The starting design was a 78-residue helical minibinder set against a bacterial toxin of the BrnT family. The structures and the effects on binding described here were all computed, not measured.

Target sequence: MDFEWDEAKNEANRLKHGIDFADAVAIFQGPVVTWHDMRMSYGELREISIGAMANAVIVTLVHTDRSGRRRIISARRASRRERIVYETAL

Starting binder sequence: MSLPERISEEMKENGGREILSLLSKEEQKEMTSIIAKLFRKRKLNEKVIRKISKKFGLASIPISILKSVILSALLAVA

A model of the two together, with the target as the first chain:
């Protein structure tokens, strides 16, 4: 699976959350919990994935499909509820 | 139009992506409260998800979509 992103958004994400998108996409090399964001507005189909980065940090990643490529929108440390969802494999 | 008919149209036209919009704000609040309570008690599982779905008239929806509805209601991700 190919990934893409806006580098300005990656820089903003790194400054805000301390996570680089290139590191965050490693979550897809292991188990992930993924769902569609059912609260989204019209247009873009967004998915949310929870997984572990190489350094074991559990990350929540927002992404969308762009012509078979996964476009990364944001990445941050999973909240407590999100970690529990990941650990219980909902 | 009845809820079952509205669900059928939503599944045909959008694949269920806007299922939550078929519930009133009051129903969404009630569903979120039930989900949060069960989640705290570690009782949220696929069998319970199906029971919640039936309560809100969503029993005909595939489990993969129901899980997305439940997780969207439980988790506020931006």

The binder lay across a strand and a helix of the target, chiefly through its own fifth helix. From that helix, Ser68 and Ser72 hydrogen-bonded to the target's backbone around His36 and Met38, while Leu71 and Leu75 packed against the target's Trp35 and Val85. Phe39, in the binder's third helix, rested on the target's Arg81, Ile84 and Val85.

Each variant was made from, and compared with, the best design up to that point, called the reference. All replacements were in the binder.

## Variant 1: L71A

L71A caused a large predicted loss of binding. Leu71 had packed against the target's Trp35, Val85 and Leu90, and the alanine variant could not be placed with confidence. A lone methyl group probably left too much of this hydrophobic space empty.

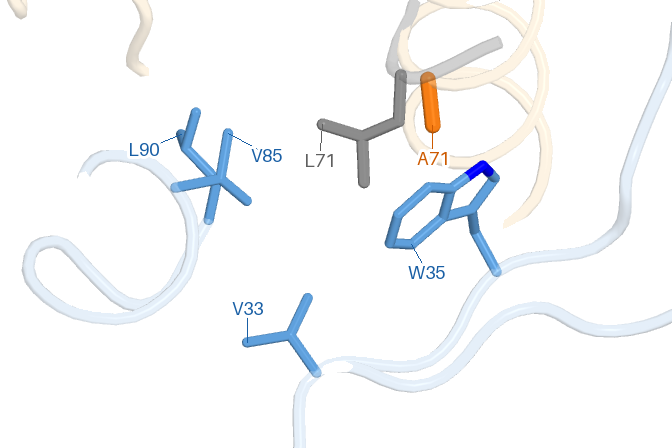
L71A overlaid on the reference pose near Trp35, Val85 and Leu90, with the old side chain gray, the new one orange and target residues blue. In every panel, a dashed line is a polar contact in that particular model; only those that persist from model to model count as bonds in the text.

## Variant 2: S72N

With S72N, predicted binding was about the same. Asparagine kept the serine's hydrogen bond to the target's His36 backbone and its packing on Met38, but lost the bond to the Met38 backbone. The pose shifted, giving binder Arg42 a salt bridge to target Glu87 while other packing disappeared. These changes may have offset one another, and the reference stood.

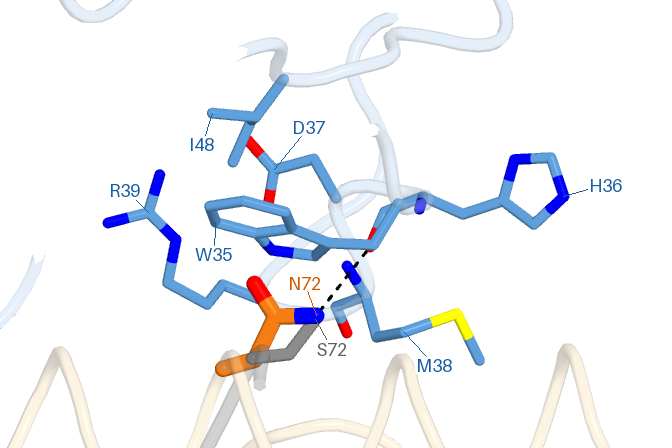
S72N beside the target's Trp35, His36 and Met38.

## Variant 3: F39L/L71M/L75K

The modelled interaction became much weaker with F39L/L71M/L75K. All three original side chains had packed on the target's Val85, and no reliable pose remained. Placing a charged lysine against Trp35 and Val85 could have been costly, but its effect cannot be separated from the two hydrophobic substitutions.

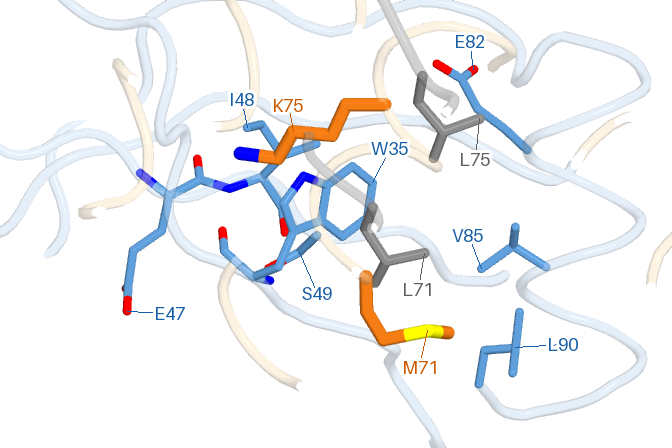
L75K and L71M overlaid on the reference pose, with the target's Trp35, Glu82, Val85 and Leu90.

## Variant 4: I65T

I65T produced a large predicted gain and became the reference. Ile65, in the fifth helix, had only grazed the target's Met38, and threonine made no lasting contact, so local contacts do not explain the result. The binder did shift: its Phe39 left target Arg81 and gained Thr88, and its Arg42 formed a salt bridge with Glu87. Its Arg17 and Leu20 lost their packing on the target. The benefit may have come from this new seating, although variant 2 had formed the same salt bridge without a gain.

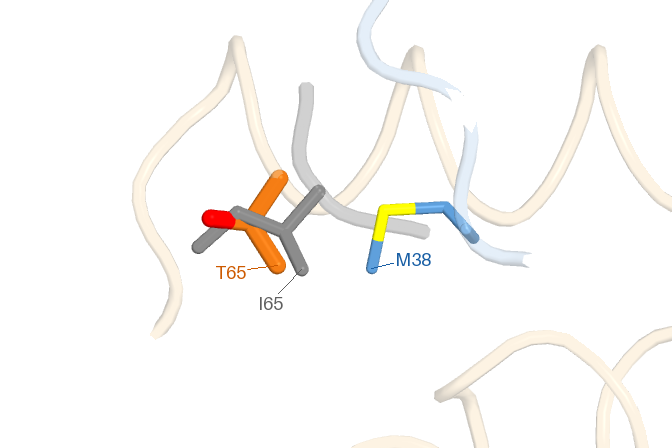
I65T near the target's Met38.

## Variant 5: F39L/R42A/K67T

Predicted binding was far weaker for F39L/R42A/K67T. In a shifted pose, Leu39 packed on the target's Arg81, Ile84 and Val85, where phenylalanine had covered Ile84 and Thr88. Ala42 could not keep the salt bridge to target Glu87, and Thr67 lost the lysine's hydrogen bond to the Thr34 backbone. Shortening both long polar side chains plausibly loosened the edges of the interface, though no replacement was tested alone.

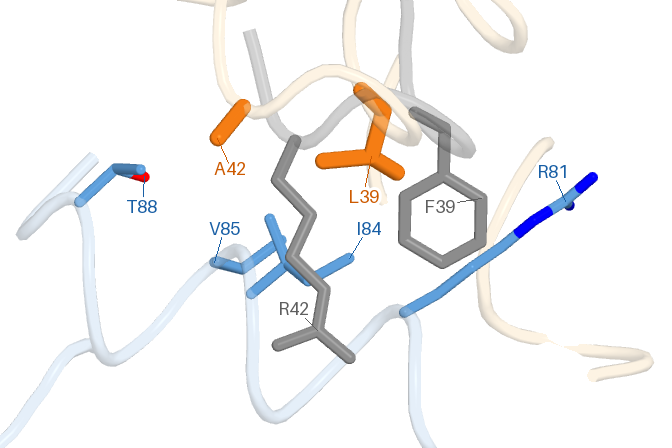
F39L and R42A near the target's Arg81, Ile84, Val85 and Thr88, with the old binder overlaid on the new pose.

## Variant 6: N45T/L71M/L74P

A large predicted loss followed N45T/L71M/L74P, which yielded no dependable pose. In the reference, the loop residue Asn45 had packed on target Ala89, Leu71 had packed on Trp35 and Ala89, and Leu74 had only brushed Val85 and Thr88. Proline lacks the backbone NH needed within a helix and may have distorted the fifth helix, but the other replacements could also have contributed.

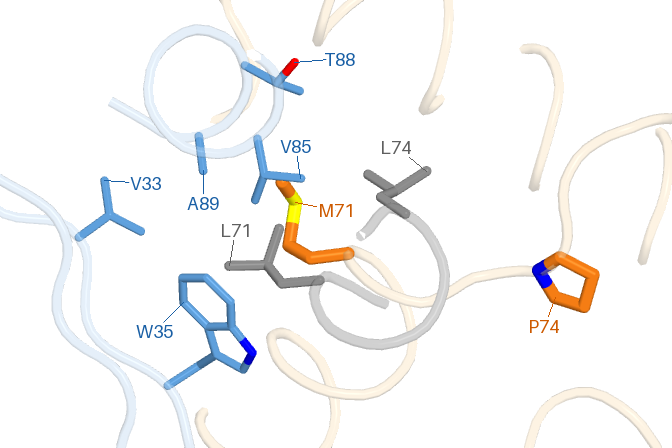
L71M and L74P overlaid on the reference pose, with the target's Trp35, Val85, Thr88 and Ala89.

## Variant 7: S8L/P62S/S72N

S8L/P62S/S72N made the modelled interaction stronger, and all three replacements were carried forward. Positions 8, in the first helix, and 62, in a loop, had no persistent target contact before or after. Asn72 preserved the serine's hydrogen bond to target Trp35 and its packing on Met38, and added a bond to the His36 backbone. An amide can both donate and accept hydrogen bonds, which suits an exposed strand edge. The binder's Ala76 and Ala78 also gained contacts with target Arg81 and Ile84, respectively. Because S72N alone had been neutral in the earlier background, the gain belongs to the combination.

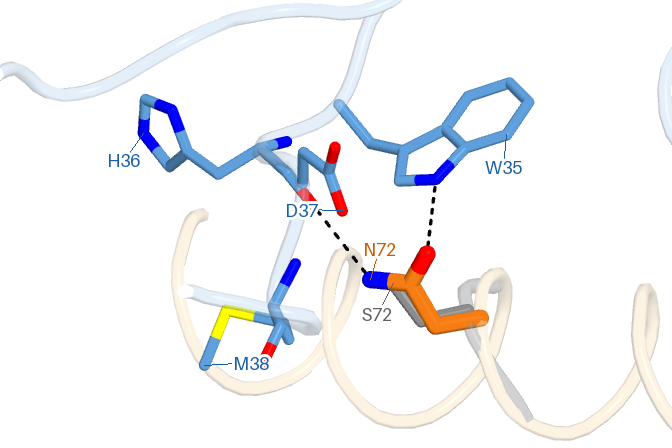
S72N alongside the target's Trp35, His36, Asp37 and Met38.

## Variant 8: S68H

S68H greatly weakened predicted binding. Ser68 had fitted against the target's Trp35, His36 and Met38 while hydrogen-bonding to the His36 backbone. With histidine the pose became uncertain, suggesting that a ring was too bulky where the helix approached the strand so closely.

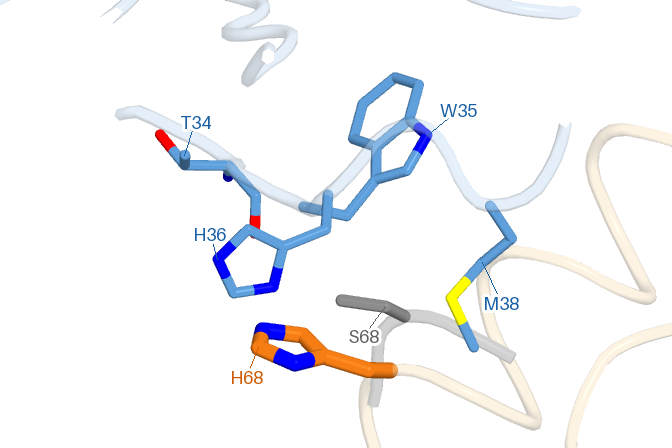
S68H with the target's Thr34, Trp35, His36 and Met38.

## Variant 9: K43R

K43R left the modelled interaction essentially unchanged and was not kept. Lysine and arginine at this loop position both made only glancing contact with target Thr88. Exchanging one long, positive side chain for another apparently mattered little at the rim.

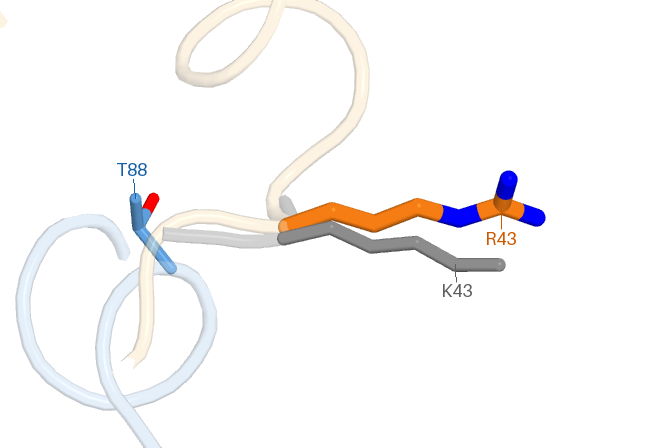
K43R near the target's Thr88.

## Variant 10: I34V/V48L/T65K

For I34V/V48L/T65K, there was no clear predicted gain or loss. Positions 34 and 48, in the third and fourth helices, stayed out of regular contact with the target. Lys65 packed on target Met38, as did binder Val69, while binder Arg42 lost its packing on Thr88. Extra contact with Met38 thus brought no net advantage in this combination, and the reference kept Thr65.

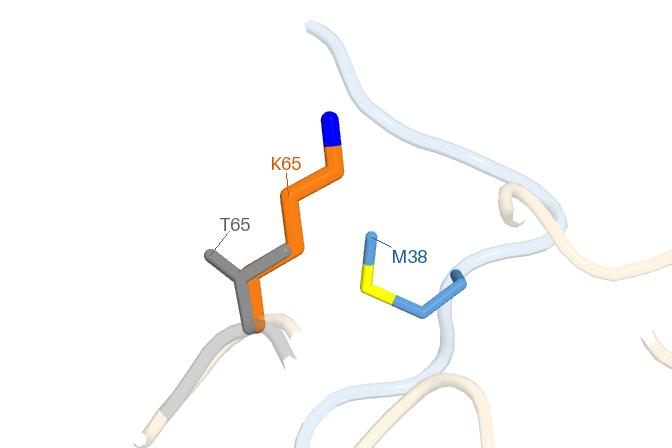
T65K next to the target's Met38.

## Variant 11: R42A/L71H/A76R

R42A/L71H/A76R gave a large predicted loss, with no trustworthy pose. Arg42 had lain along the target's Ile84, Glu87 and Thr88, Leu71 had packed on Trp35, Val85 and Ala89, and the Ala76 backbone had hydrogen-bonded to Arg81. Lost packing at 42, a polar ring at 71 and a positive charge near target Arg81 are all possible causes.

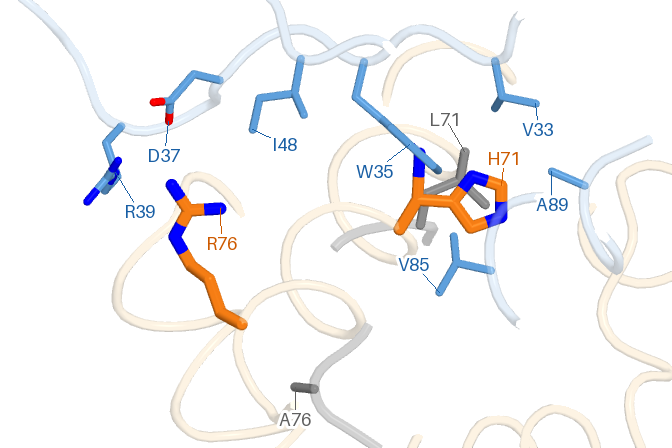
L71H and A76R with the target's Trp35, Arg39, Val85 and Ala89.

## Variant 12: L75E

The modelled interaction was much weaker with L75E. Leu75 had packed against Arg81, Glu82 and Val85 of the target helix, and the variant had no well-supported pose. Although two of those neighbors are charged, their side chains also offer nonpolar surface. Leucine probably exploited that surface, whereas glutamate would bring a carboxylate close to both Val85 and the like-charged Glu82.

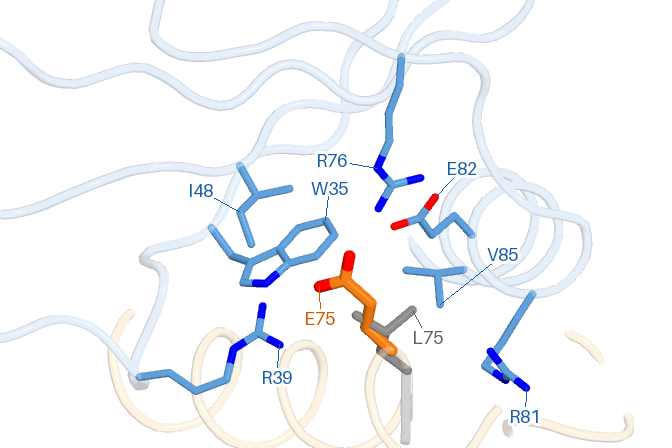
L75E among the target's Trp35, Arg81, Glu82 and Val85.

## Variant 13: S64H/L71M/L75H

With S64H/L71M/L75H, predicted binding fell sharply and the binder could not be positioned reliably. Ser64 had hydrogen-bonded to target His36, and the two leucines had shared the surface around Val85. The histidines may have been too bulky or too polar for their sites. Methionine at 71 again appeared only alongside other replacements, so its own effect remained unknown.

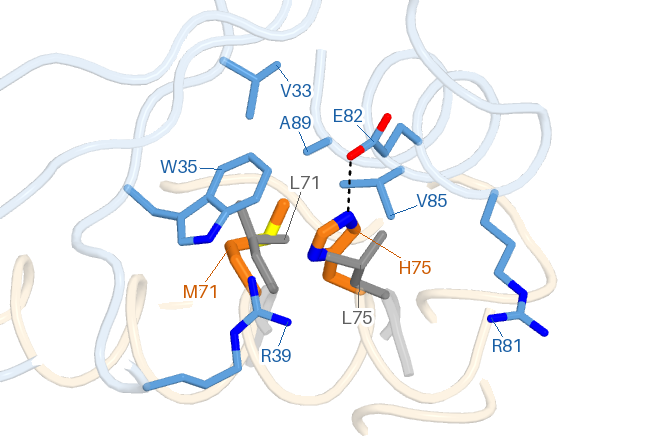
L75H and L71M with the target's Trp35, Arg81, Glu82, Val85 and Ala89.

## Variant 14: N45L/N72H/L74F

N45L/N72H/L74F weakened the modelled interaction greatly, leaving the pose in doubt. Asn45 and Leu74 had made only marginal contacts around target Thr88, whereas Asn72 had hydrogen-bonded to both Trp35 and the His36 backbone. Histidine may have been unable to reproduce that geometry, although the new side chains at 45 and 74 might also have disturbed the fit.

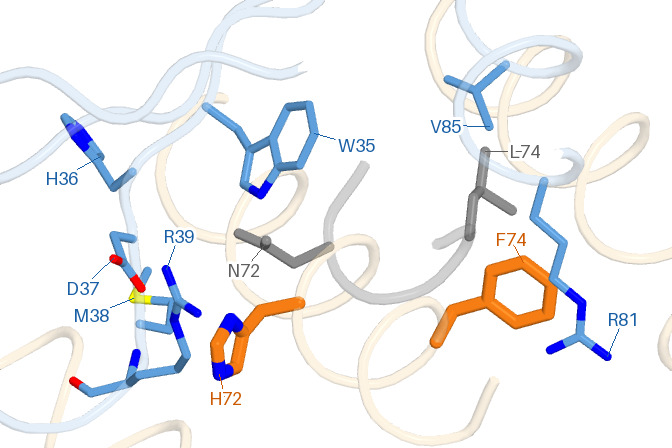
N72H and L74F with the target's Trp35, His36, Met38 and Val85.

## Variant 15: L71E

L71E brought a large predicted loss. The leucine had been seated against the target's Trp35, Val85 and Ala89, and no convincing pose emerged with glutamate. Those residues offer no counter-charge, so burying a carboxylate among them would probably be expensive.

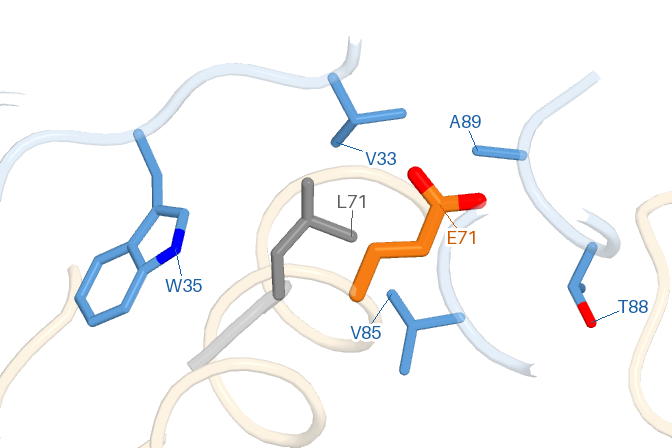
L71E facing the target's Trp35, Val85 and Ala89.

## Variant 16: L71I

Predicted binding was also much weaker with L71I. Isoleucine still packed on the target's Trp35 and Val85, but touched Leu90 instead of Ala89. The binder's Phe39 and Arg42 lost their packing on target Thr88, and its Leu44 lost a backbone-to-backbone hydrogen bond there, despite forming another bond to that residue. Isoleucine matches leucine in size but branches closer to the backbone. Taken with the alanine and glutamate results, this suggests that the site required a particular shape as well as hydrophobic bulk.

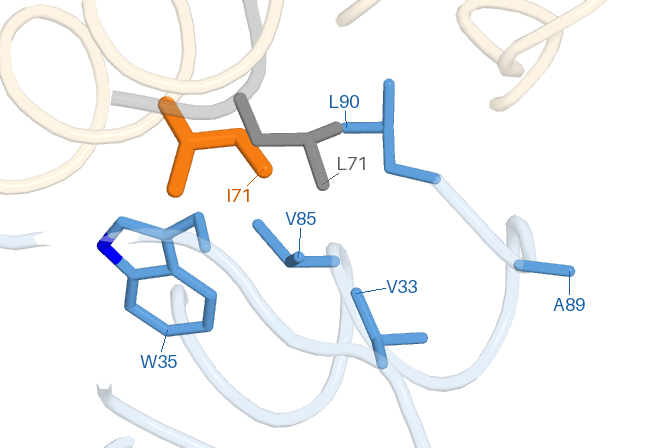
L71I with the target's Trp35, Val85, Ala89 and Leu90.

## Variant 17: E27Q

E27Q made no appreciable difference to predicted binding and was not adopted. Neither side chain at this third-helix position made sustained contact with the target, which probably explains why removing the charge mattered so little.

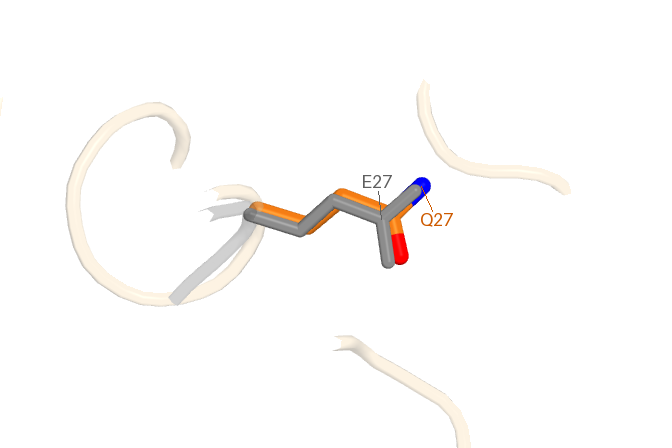
E27Q, with no target residue near enough to be drawn.

## Variant 18: F39Y/L75A/A78I

The predicted loss from F39Y/L75A/A78I was large, and no pose could be assigned with confidence. Phe39 had packed on the target's Ile84 and Thr88, Leu75 on Arg81, Glu82 and Val85, and the terminal Ala78 on Arg81 and Ile84. Truncating Leu75 likely removed useful packing, but the added hydroxyl at 39 or bulk at 78 could share the responsibility.

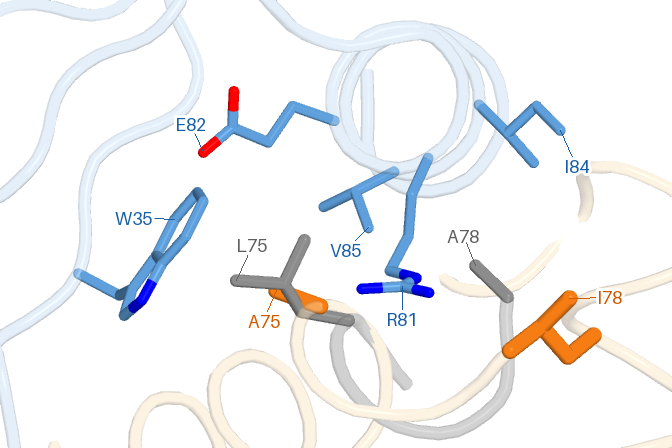
L75A and A78I near the target's Arg81, Glu82, Ile84 and Val85.

## Variant 19: I34V

With I34V alone, the modelled interaction held about level. Neither isoleucine nor the slightly smaller valine engaged the target consistently, in keeping with variant 10. The reference was retained.

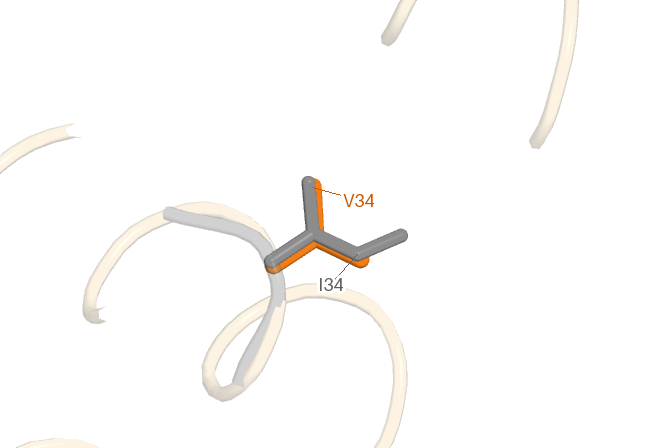
I34V, with no target residue close enough to appear.

## The final design and the target's preferences

The best design was variant 7, which carried S8L/P62S/I65T/S72N relative to the start. Its predicted binding was far stronger than the starting design's, and its interface was modelled with confidence.

Final binder sequence: MSLPERILEEMKENGGREILSLLSKEEQKEMTSIIAKLFRKRKLNEKVIRKISKKFGLASISISTLKSVILNALLAVA

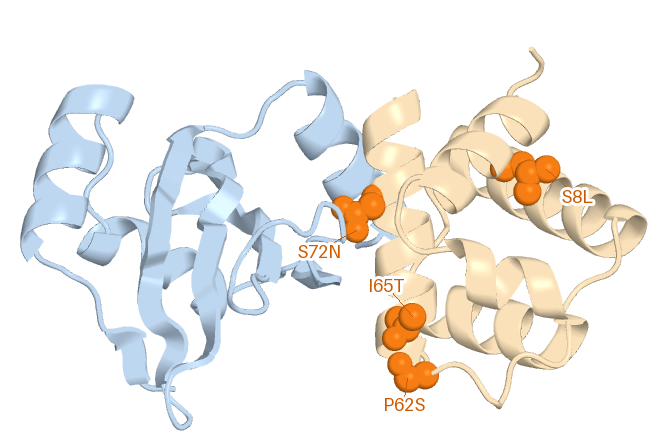
The final complex, with the target pale blue, the binder pale orange and side chains that differ from the start shown as orange spheres.

The predictions favored a helix presenting leucines at binder positions 71 and 75 to the surface formed by the target's Trp35, Val85, Ala89 and the side chains of Arg81 and Glu82. Along the target's strand, they favored compact polar side chains: serine at 68, and asparagine or serine at 72. Binder Ser64 and Lys67 added hydrogen bonds there, while Phe39, Arg42 and Leu44 held the target helix between Ile84 and Thr88, though none of these was varied alone. At position 65, threonine was preferred to isoleucine despite making no lasting contact.

The clearest things to avoid, according to the predictions, were a negative charge at 71 or 75, a smaller or β-branched side chain at 71, and a bulky ring at 68. Conservative replacements at 27, 34 and 43 were tolerated but offered no predicted gain.